# Designing a nanobody against a response regulator receiver protein

The target is a response regulator receiver protein from Pseudomonadota. Its binding site combines a largely hydrophobic helical face with neighbouring loops.

Target sequence: MLHCFIVDDSDIIRKFTRLIFENLGFRVSEADGPVAAFERLRTESPDYILVDWRLPDTNSIEFIAKLRTLPLDQRPYIIYLVTENEPHEIKRALAAGADSFLLKPFNREIIEMKLAEIRVTA

Starting nanobody (VHH, 117 residues): QLQLVESGGGLVQAGGSMRLSCAASGSIRGYIMGWHRQAPGKQRELVAAIYDEYTIYDDSVKGRFTISRDNTKNTVYLQMNSLKVEDTAVYYCARLSWGLPGEPDYWGQGTQVTVSS

This is the structural model for those sequences.
């Protein structure tokens, strides 16, 4: 069972994102910010990490860079979540260690297409 | 500019049922729609939300309340069963933004629900 870890400070958006991934057969864990995220990653090594562009008390791109320094058992696929296609912000997230980005809003079909794209290019 | 208008509130005895409606002046398709409530002296809190085929509920209402919508009528519903005195509040319909943390971008005027013992 693939493991998806969601980092987003919006309770409602995090819950809907969780429901979409669980419906696709993922085990899901979540954090509402970077402190909680680092605590969970002490004992978890997810296959996917979703990082919202806006997090409390930190820049999400800096957070992604920090994730890449962690001694995880495996290298997670990091998806940067944004509300606008802002090329320079997306480029900075990718340079910091994100593997791709995804525009919000998304649904089951959009996530399925993204996952299929990842499998083809992996 | 979206307008949301709630209806269906009123007085009901504990154990009873009530259905709230929220008519939107524009399309609600593809948006997160929600019901919030505010009890006297308390903060406004999420009760239920709906996005696509997915629904979420506050733990205090799970199994008793059902959110639904009709995209062709641009209307959101809240079916409230097994009502408790603690459910007494003003109920607000809202559209929630995907981009900003947790805050609706449109609110209705609210409808009072009063549950008597």
């Amino acid at each position: 069972m693939l493991h998806c870890f969601i980092v987003d400070d919006s309770d409602i958006i995090r819950k809907f994102t969780r429901l979409i991934f669980e419906n696709l057969g993922f085990r899901v864990s979540e954090a509402d910010g970077p402190v909680a995220a680092f605590e969970r990653l002490r004992t978890e090594s997810p296959d996917y990490i979703l990082v919202d562009w806006r997090l409390p008390d930190t820049n999400s791109i800096e957070f992604i860079a920090k994730l890449r320094t962690l001694p995880l058992d495996q290298r997670p696929y990091i998806i940067y979540l944004v509300t606008e296609n802002e090329p320079h912000e997306i480029k900075r997230a990718l340079a910091a260690g994100a593997d791709s980005f995804l525009l919000k809003p998304f649904n089951r079909e959009i996530i399925e297409m993204k996952l299929a794209e990842i499998r083809v290019t992996a | 500019q979206l307008q949301l208008v709630e209806s269906g509130g009123g007085l009901v005895q504990a154990g009873g049922s009530m259905r709230l409606s929220c008519a939107a002046s524009g399309s609600i398709r593809g948006y997160i729609m929600g019901w919030h409530r505010q009890a006297p002296g308390k903060q406004r809190e999420l009760v239920a939300a709906i996005y696509d085929e997915y629904t979420i509920y506050d733990d205090s209402v799970k199994g008793r309340f059902t959110i639904s919508r009709d995209n062709t009528k641009n209307t959101v519903y809240l079916q409230m069963n097994s009502l408790k005195v603690e459910d007494t509040a003003v109920y607000y319909c809202a559209r929630l933004s995907w981009g900003l943390p947790g805050e609706p971008d449109y609110w209705g005027q609210g409808t009072q629900v009063t549950v008597s013992s």

Numbering runs sequentially along each chain and follows no antibody scheme. All structures and outcomes here are computed, so experiments might show different effects on binding.

At the start, the binder's CDR2 lies against target Ile12, Lys15, Phe16, Leu19, Ile20, Asn23 and Phe106. In CDR3, Trp98 spans target Ile13 and the loop from Lys104 to Phe106. Each trial makes substitutions in the parent sequence, meaning the best design so far, and is compared with it.

## Trial 1: I50V and I56V

Per the model, I50V with I56V probably impairs recognition of the target. In CDR2, Ile56 rests against target Ile12, Lys15 and Phe16, and the shorter valine no longer reaches Ile12. Position 50 only grazes target Phe16 with either residue, while binder Tyr51 loses its packing against target Phe106. Reduced hydrophobic contact is a plausible cause, though neither substitution is tested alone.

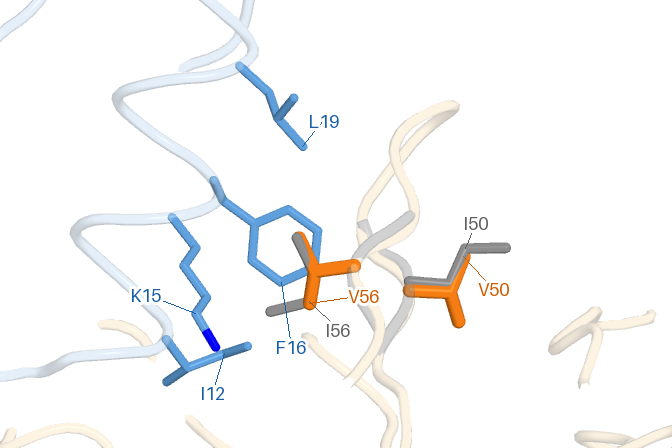
I56V and I50V near target Ile12, Lys15, Phe16 and Leu19, with old side chains in gray, new ones in orange and target residues in blue. Dashes in these pictures mark polar contacts in a single prediction; the text goes by what most predictions agree on, which may be fewer bonds.

## Trial 2: I32Y and I56W

The variant carrying I32Y and I56W is predicted to bind far worse. In the parent sequence, Ile32 of CDR1 and Ile56 both touch target Phe16. Two bulky aromatics may crowd this region, but the variant cannot be placed reliably, so its contacts are unknown.

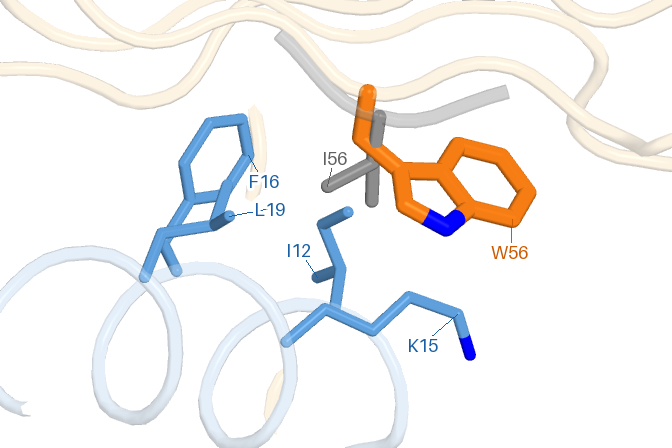
I56W beside target Ile12, Lys15, Phe16 and Leu19.

## Trial 3: I56Y and S97K

I56Y and S97K leave the binder's predicted hold on the target much looser. Tyr56 keeps target Lys15 but loses Ile12 and Phe16, and Lys97 in CDR3 gives up serine's faint contact with target Ile13. Although binder Leu96 gains Ile13, Tyr51 loses its packing and hydrogen bond with target Phe106, and Tyr54 loses target Asn23. These scattered losses suggest that CDR2 sits less snugly.

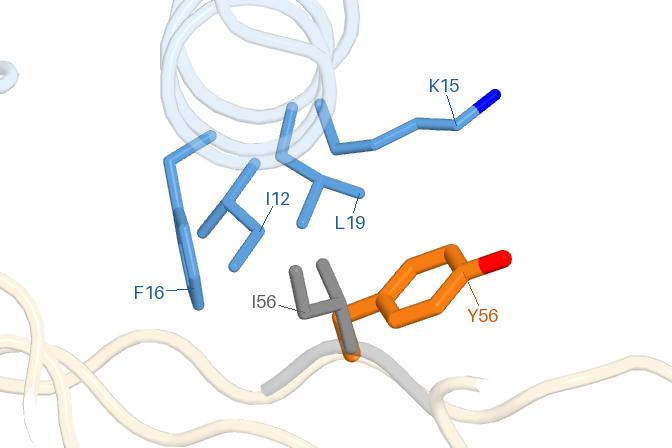
I56Y with target Ile12, Lys15, Phe16 and Leu19.

## Trial 4: Y31H and Y54F

According to the model, Y31H with Y54F probably enhances recognition, and both enter the parent sequence. Position 31 in CDR1 makes no lasting target contact before or after. In CDR2, Phe54 meets the same target residues as tyrosine did: Phe16, Leu19, Ile20 and Asn23. Dropping a hydroxyl may suit this mostly nonpolar patch, but these contacts neither explain the gain nor assign it to one substitution.

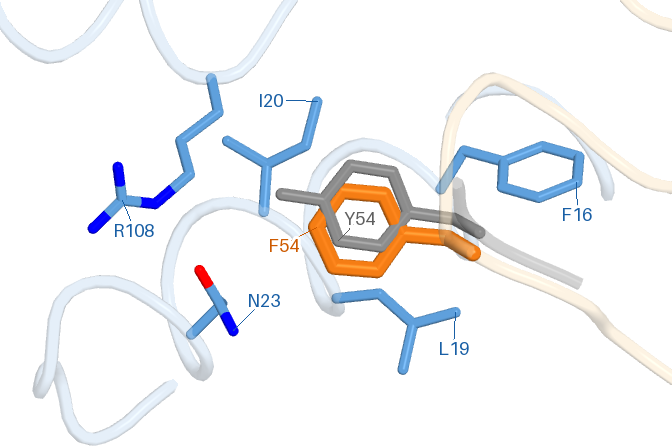
Y54F among target Phe16, Leu19, Ile20 and Asn23.

## Trial 5: Y51R, F54R and W98Y

With Y51R, F54R and W98Y, the nanobody is expected to bind far worse. Binder Tyr51 normally touches target Phe16, Phe106 and Asn107, while Phe54 covers the helix and Trp98 the adjacent loop. No dependable arrangement emerges for the variant. Placing two charges on largely nonpolar surface while shrinking a third side chain probably removes too much packing.

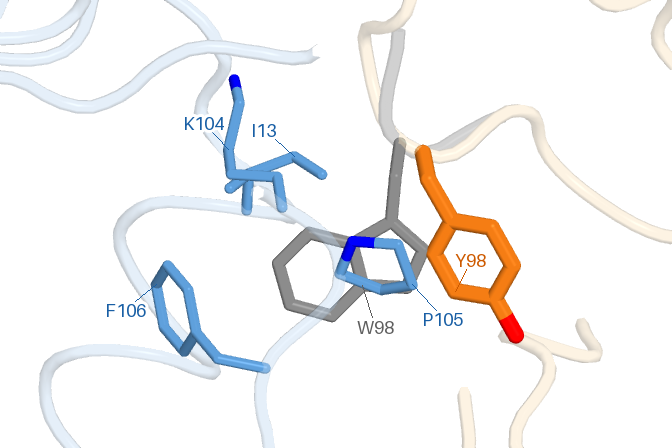
W98Y near target Ile13, Lys104, Pro105 and Phe106, with the variant laid onto the earlier design's pose.

## Trial 6: F54Y, W98F and L100S

F54Y, W98F and L100S loosen the modelled hold relative to the parent sequence. Phe98 retains target Ile13, Lys104 and Pro105 but misses Phe106, which the larger indole reaches. Tyr54 keeps the same partners, position 100 in CDR3 still only brushes target Arg54, and binder Tyr51 loses target Asn107. The smaller ring at 98 may contribute, as may the restored hydroxyl at 54.

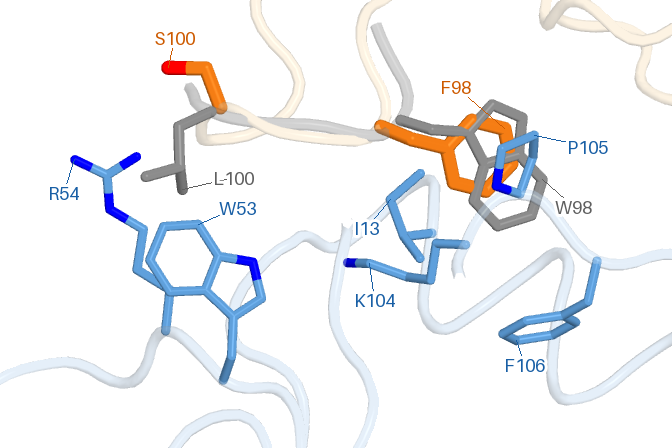
W98F and L100S with target Ile13, Arg54, Lys104, Pro105 and Phe106.

## Trial 7: I50V, F54P and W98F

Per the model, combining I50V, F54P and W98F probably impairs recognition severely. Pro54 keeps target Phe16 and Leu19 but loses Ile20 and Asn23, and Phe98 again misses target Phe106. Val50 stays marginal. The likely cost is reduced coverage of two patches at once, and proline may also constrain the CDR2 backbone.

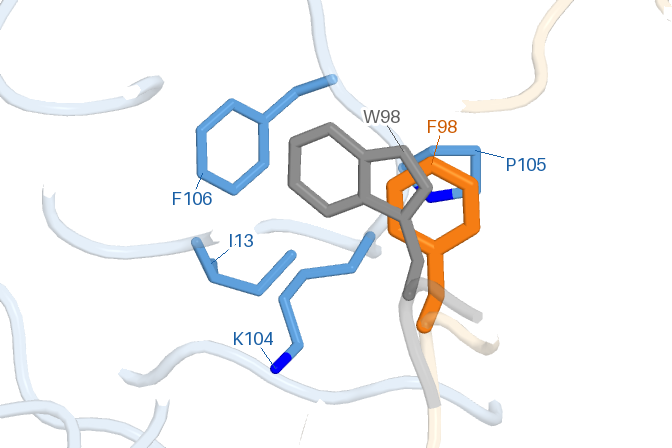
W98F beside target Ile13, Lys104, Pro105 and Phe106.

## Trial 8: I50M and F54W

The I50M and F54W variant is predicted to bind worse. Trp54 reaches the same target residues as phenylalanine, and Met50, like isoleucine, only skims target Phe16. Binder Tyr51 loses target Asn107, hinting that the added bulk shifts CDR2, but the contacts offer little further explanation.

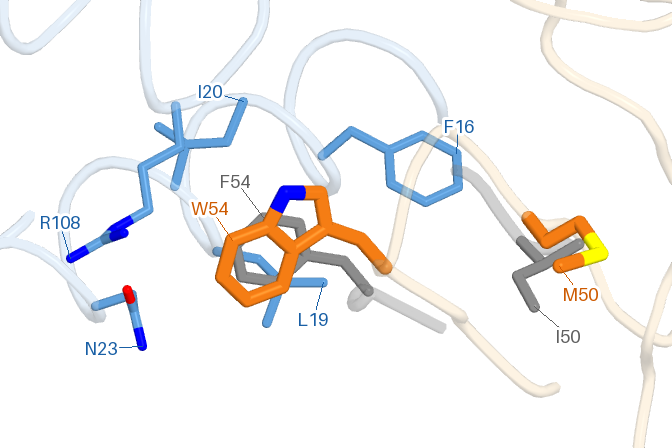
F54W and I50M near target Phe16, Leu19, Ile20 and Asn23.

## Trial 9: A49W and L100E

A49W and L100E leave the computed hold tighter, and both are carried forward. In CDR2, Trp49 adds target Ile12 to the Phe16 contact that alanine makes. Glu100 forms a salt bridge with target Arg54, which leucine scarcely touches, and binder Leu96 gains target Ile13. The extra nonpolar contact, the charge pairing or both could account for the improvement.

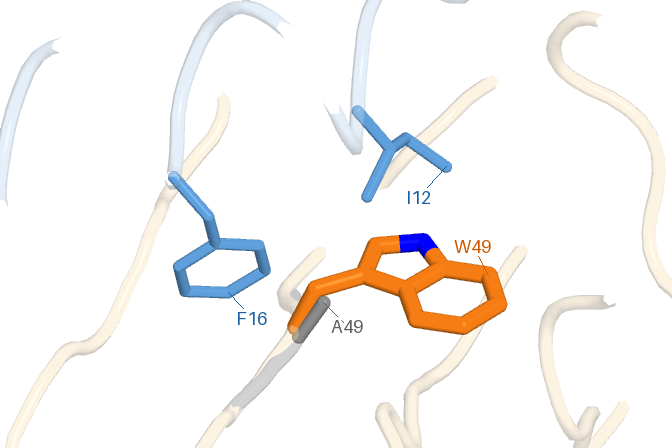
A49W with target Ile12 and Phe16.

## Trial 10: I50P, E53V and S97R

In the model, I50P, E53V and S97R together probably impair recognition greatly. The original residues make only glancing contacts, with target Phe16, Arg108 and Ile13 respectively, and the variant has no trustworthy placement. Lost contacts therefore explain little. Proline may distort the strand supporting CDR2, or arginine may be hard to accommodate in CDR3.

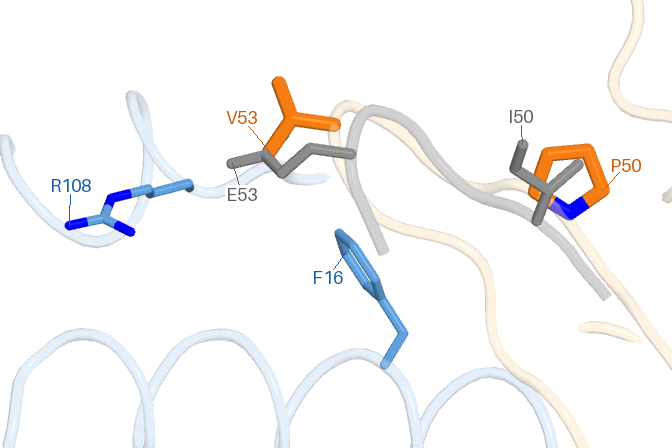
I50P and E53V near target Phe16 and Arg108.

## Trial 11: W49A, E100L and P104R

The variant with W49A, E100L and P104R is predicted to bind better and becomes the parent sequence. Ala49 keeps target Phe16 but gives up Ile12. The salt bridge disappears, and Leu100 now lies against target Thr83 and Pro105, while binder Pro101 gains target Glu84. Binder Leu46 and Leu96 lose target Ile12 and Ile13 respectively, and Gly102 loses a backbone hydrogen bond to target Ser10.

Because two substitutions simply undo trial 9, this design differs from that of trial 4 only by P104R, which earns the credit. Yet binder Arg104, like the proline it replaces, makes no steady target contact. It probably acts indirectly, by letting CDR3 settle differently.

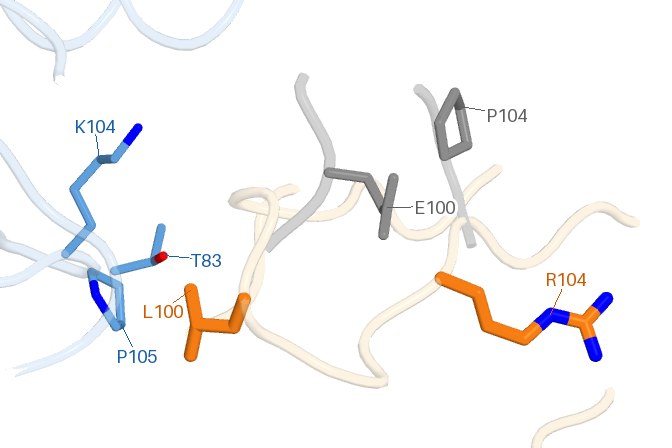
E100L and P104R with target Thr83, Lys104 and Pro105, the old binder laid onto the new pose.

## Trial 12: I50M, E53D and L100F

I50M, E53D and L100F leave the predicted hold far looser. Phe100 adds target Lys104 to leucine's partners, and binder Trp98 gains a backbone hydrogen bond to that lysine. Binder Pro101 trades target Glu84 for target Trp53. In CDR2, Asp53 loses a faint contact with target Arg108, while Met50 remains peripheral. These contacts do not explain so large a decline.

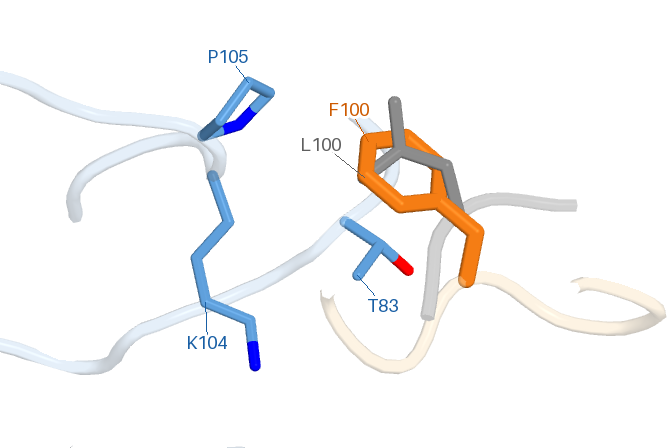
L100F beside target Thr83, Lys104 and Pro105.

## Trial 13: E53Y and L100D

Per the model, E53Y with L100D probably weakens recognition. Asp100 keeps target Thr83, loses Pro105 and sits close to Glu84, where like charges may repel. Tyr53 finds no steady partner. Binder Pro101 again moves from target Glu84 to Trp53, and binder Ile56 loses target Leu19, although Ala49 gains target Ile12.

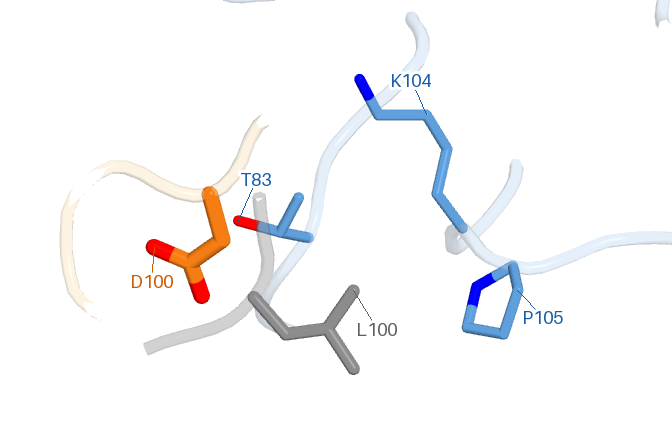
L100D with target Thr83, Lys104 and Pro105.

## Trial 14: Y51F, T55I and G99E

The Y51F, T55I and G99E variant is expected to bind about as well as the parent sequence, which is retained. Phe51 keeps target Phe16 and Asn107 but loses both the packing against Phe106 and the hydrogen bond to its backbone. Position 55 still only grazes target Phe16 and Leu19. Glu99 in CDR3 gains target Ile13 but approaches the negative charge of target Asp52. Either gains offset losses, or the hydrogen bond matters little.

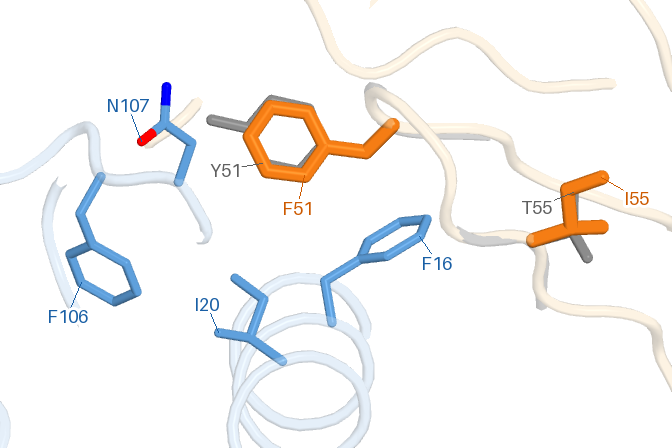
Y51F and T55I near target Phe16, Ile20, Phe106 and Asn107.

## Trial 15: Y51M and D52T

Y51M and D52T slacken the modelled hold on the target. Met51 keeps only target Phe16, losing Phe106, Asn107 and the hydrogen bond. Binder position 52 brushes Asn107 before and after. Comparison with trial 14 suggests that an aromatic ring fills position 51 better than a flexible chain, though other substitutions accompany both tests.

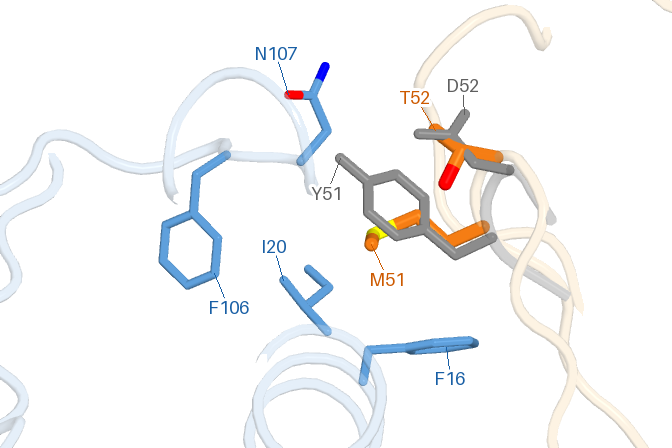
Y51M and D52T beside target Phe16, Ile20, Phe106 and Asn107.

## Trial 16: A49V and F54V

According to the model, A49V with F54V probably impairs recognition sharply. Val49 touches target Phe16 just as alanine does. Val54, like proline earlier, loses target Ile20 and Asn23, and a new contact between binder Asp52 and target Asn107 does not compensate. Valine appears too short to span this part of the helix.

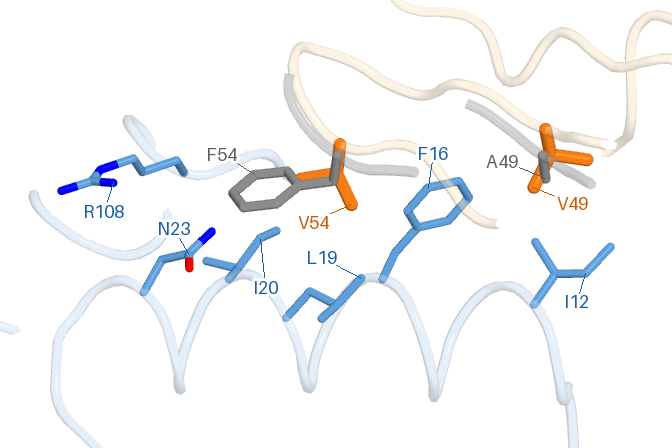
F54V and A49V with target Ile12, Phe16, Leu19, Ile20 and Asn23.

## The resulting design

The best design is that of trial 11, which carries Y31H, Y54F and P104R. It is predicted to bind far better than the starting nanobody, and its interface is modelled with confidence.

Final sequence: QLQLVESGGGLVQAGGSMRLSCAASGSIRGHIMGWHRQAPGKQRELVAAIYDEFTIYDDSVKGRFTISRDNTKNTVYLQMNSLKVEDTAVYYCARLSWGLPGERDYWGQGTQVTVSS

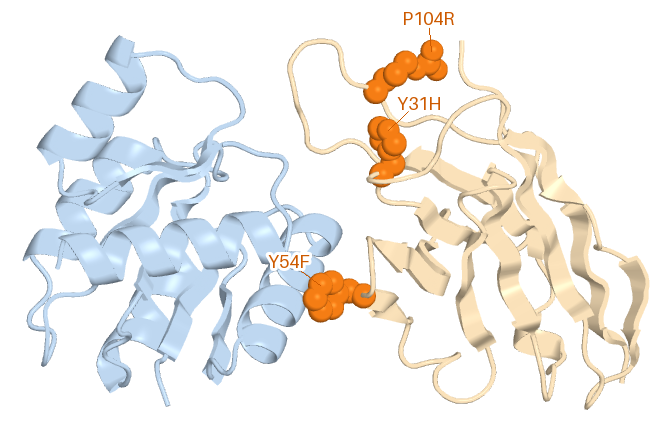
The whole final complex, with the target in pale blue, the binder in pale orange and side chains that differ from the start as orange spheres.

## What this target wants from a binder

The predictions favor hydrophobic packing around target Phe16, supplied by binder Ile32, Ala49, Tyr51, Phe54 and Ile56. They point to an aromatic ring at 51, phenylalanine at 54 to reach target Ile20 and Asn23, and a medium aliphatic side chain at 56. In CDR3, they favor Trp98, which spans target Ile13 and Lys104 to Phe106, and Leu100 against target Thr83 and Pro105. Binder Pro101 rests on target Glu84, and arginine at binder position 104 seems to help indirectly.

Since substitutions come in groups, the warnings are inferences. The predictions disfavor short or charged residues at 54, bulky aromatics at 56, smaller rings at 98 and an acidic side chain close to target Glu84. Every variant that replaces binder Ile50 also fares worse, so it is best kept despite its minimal contact with the target.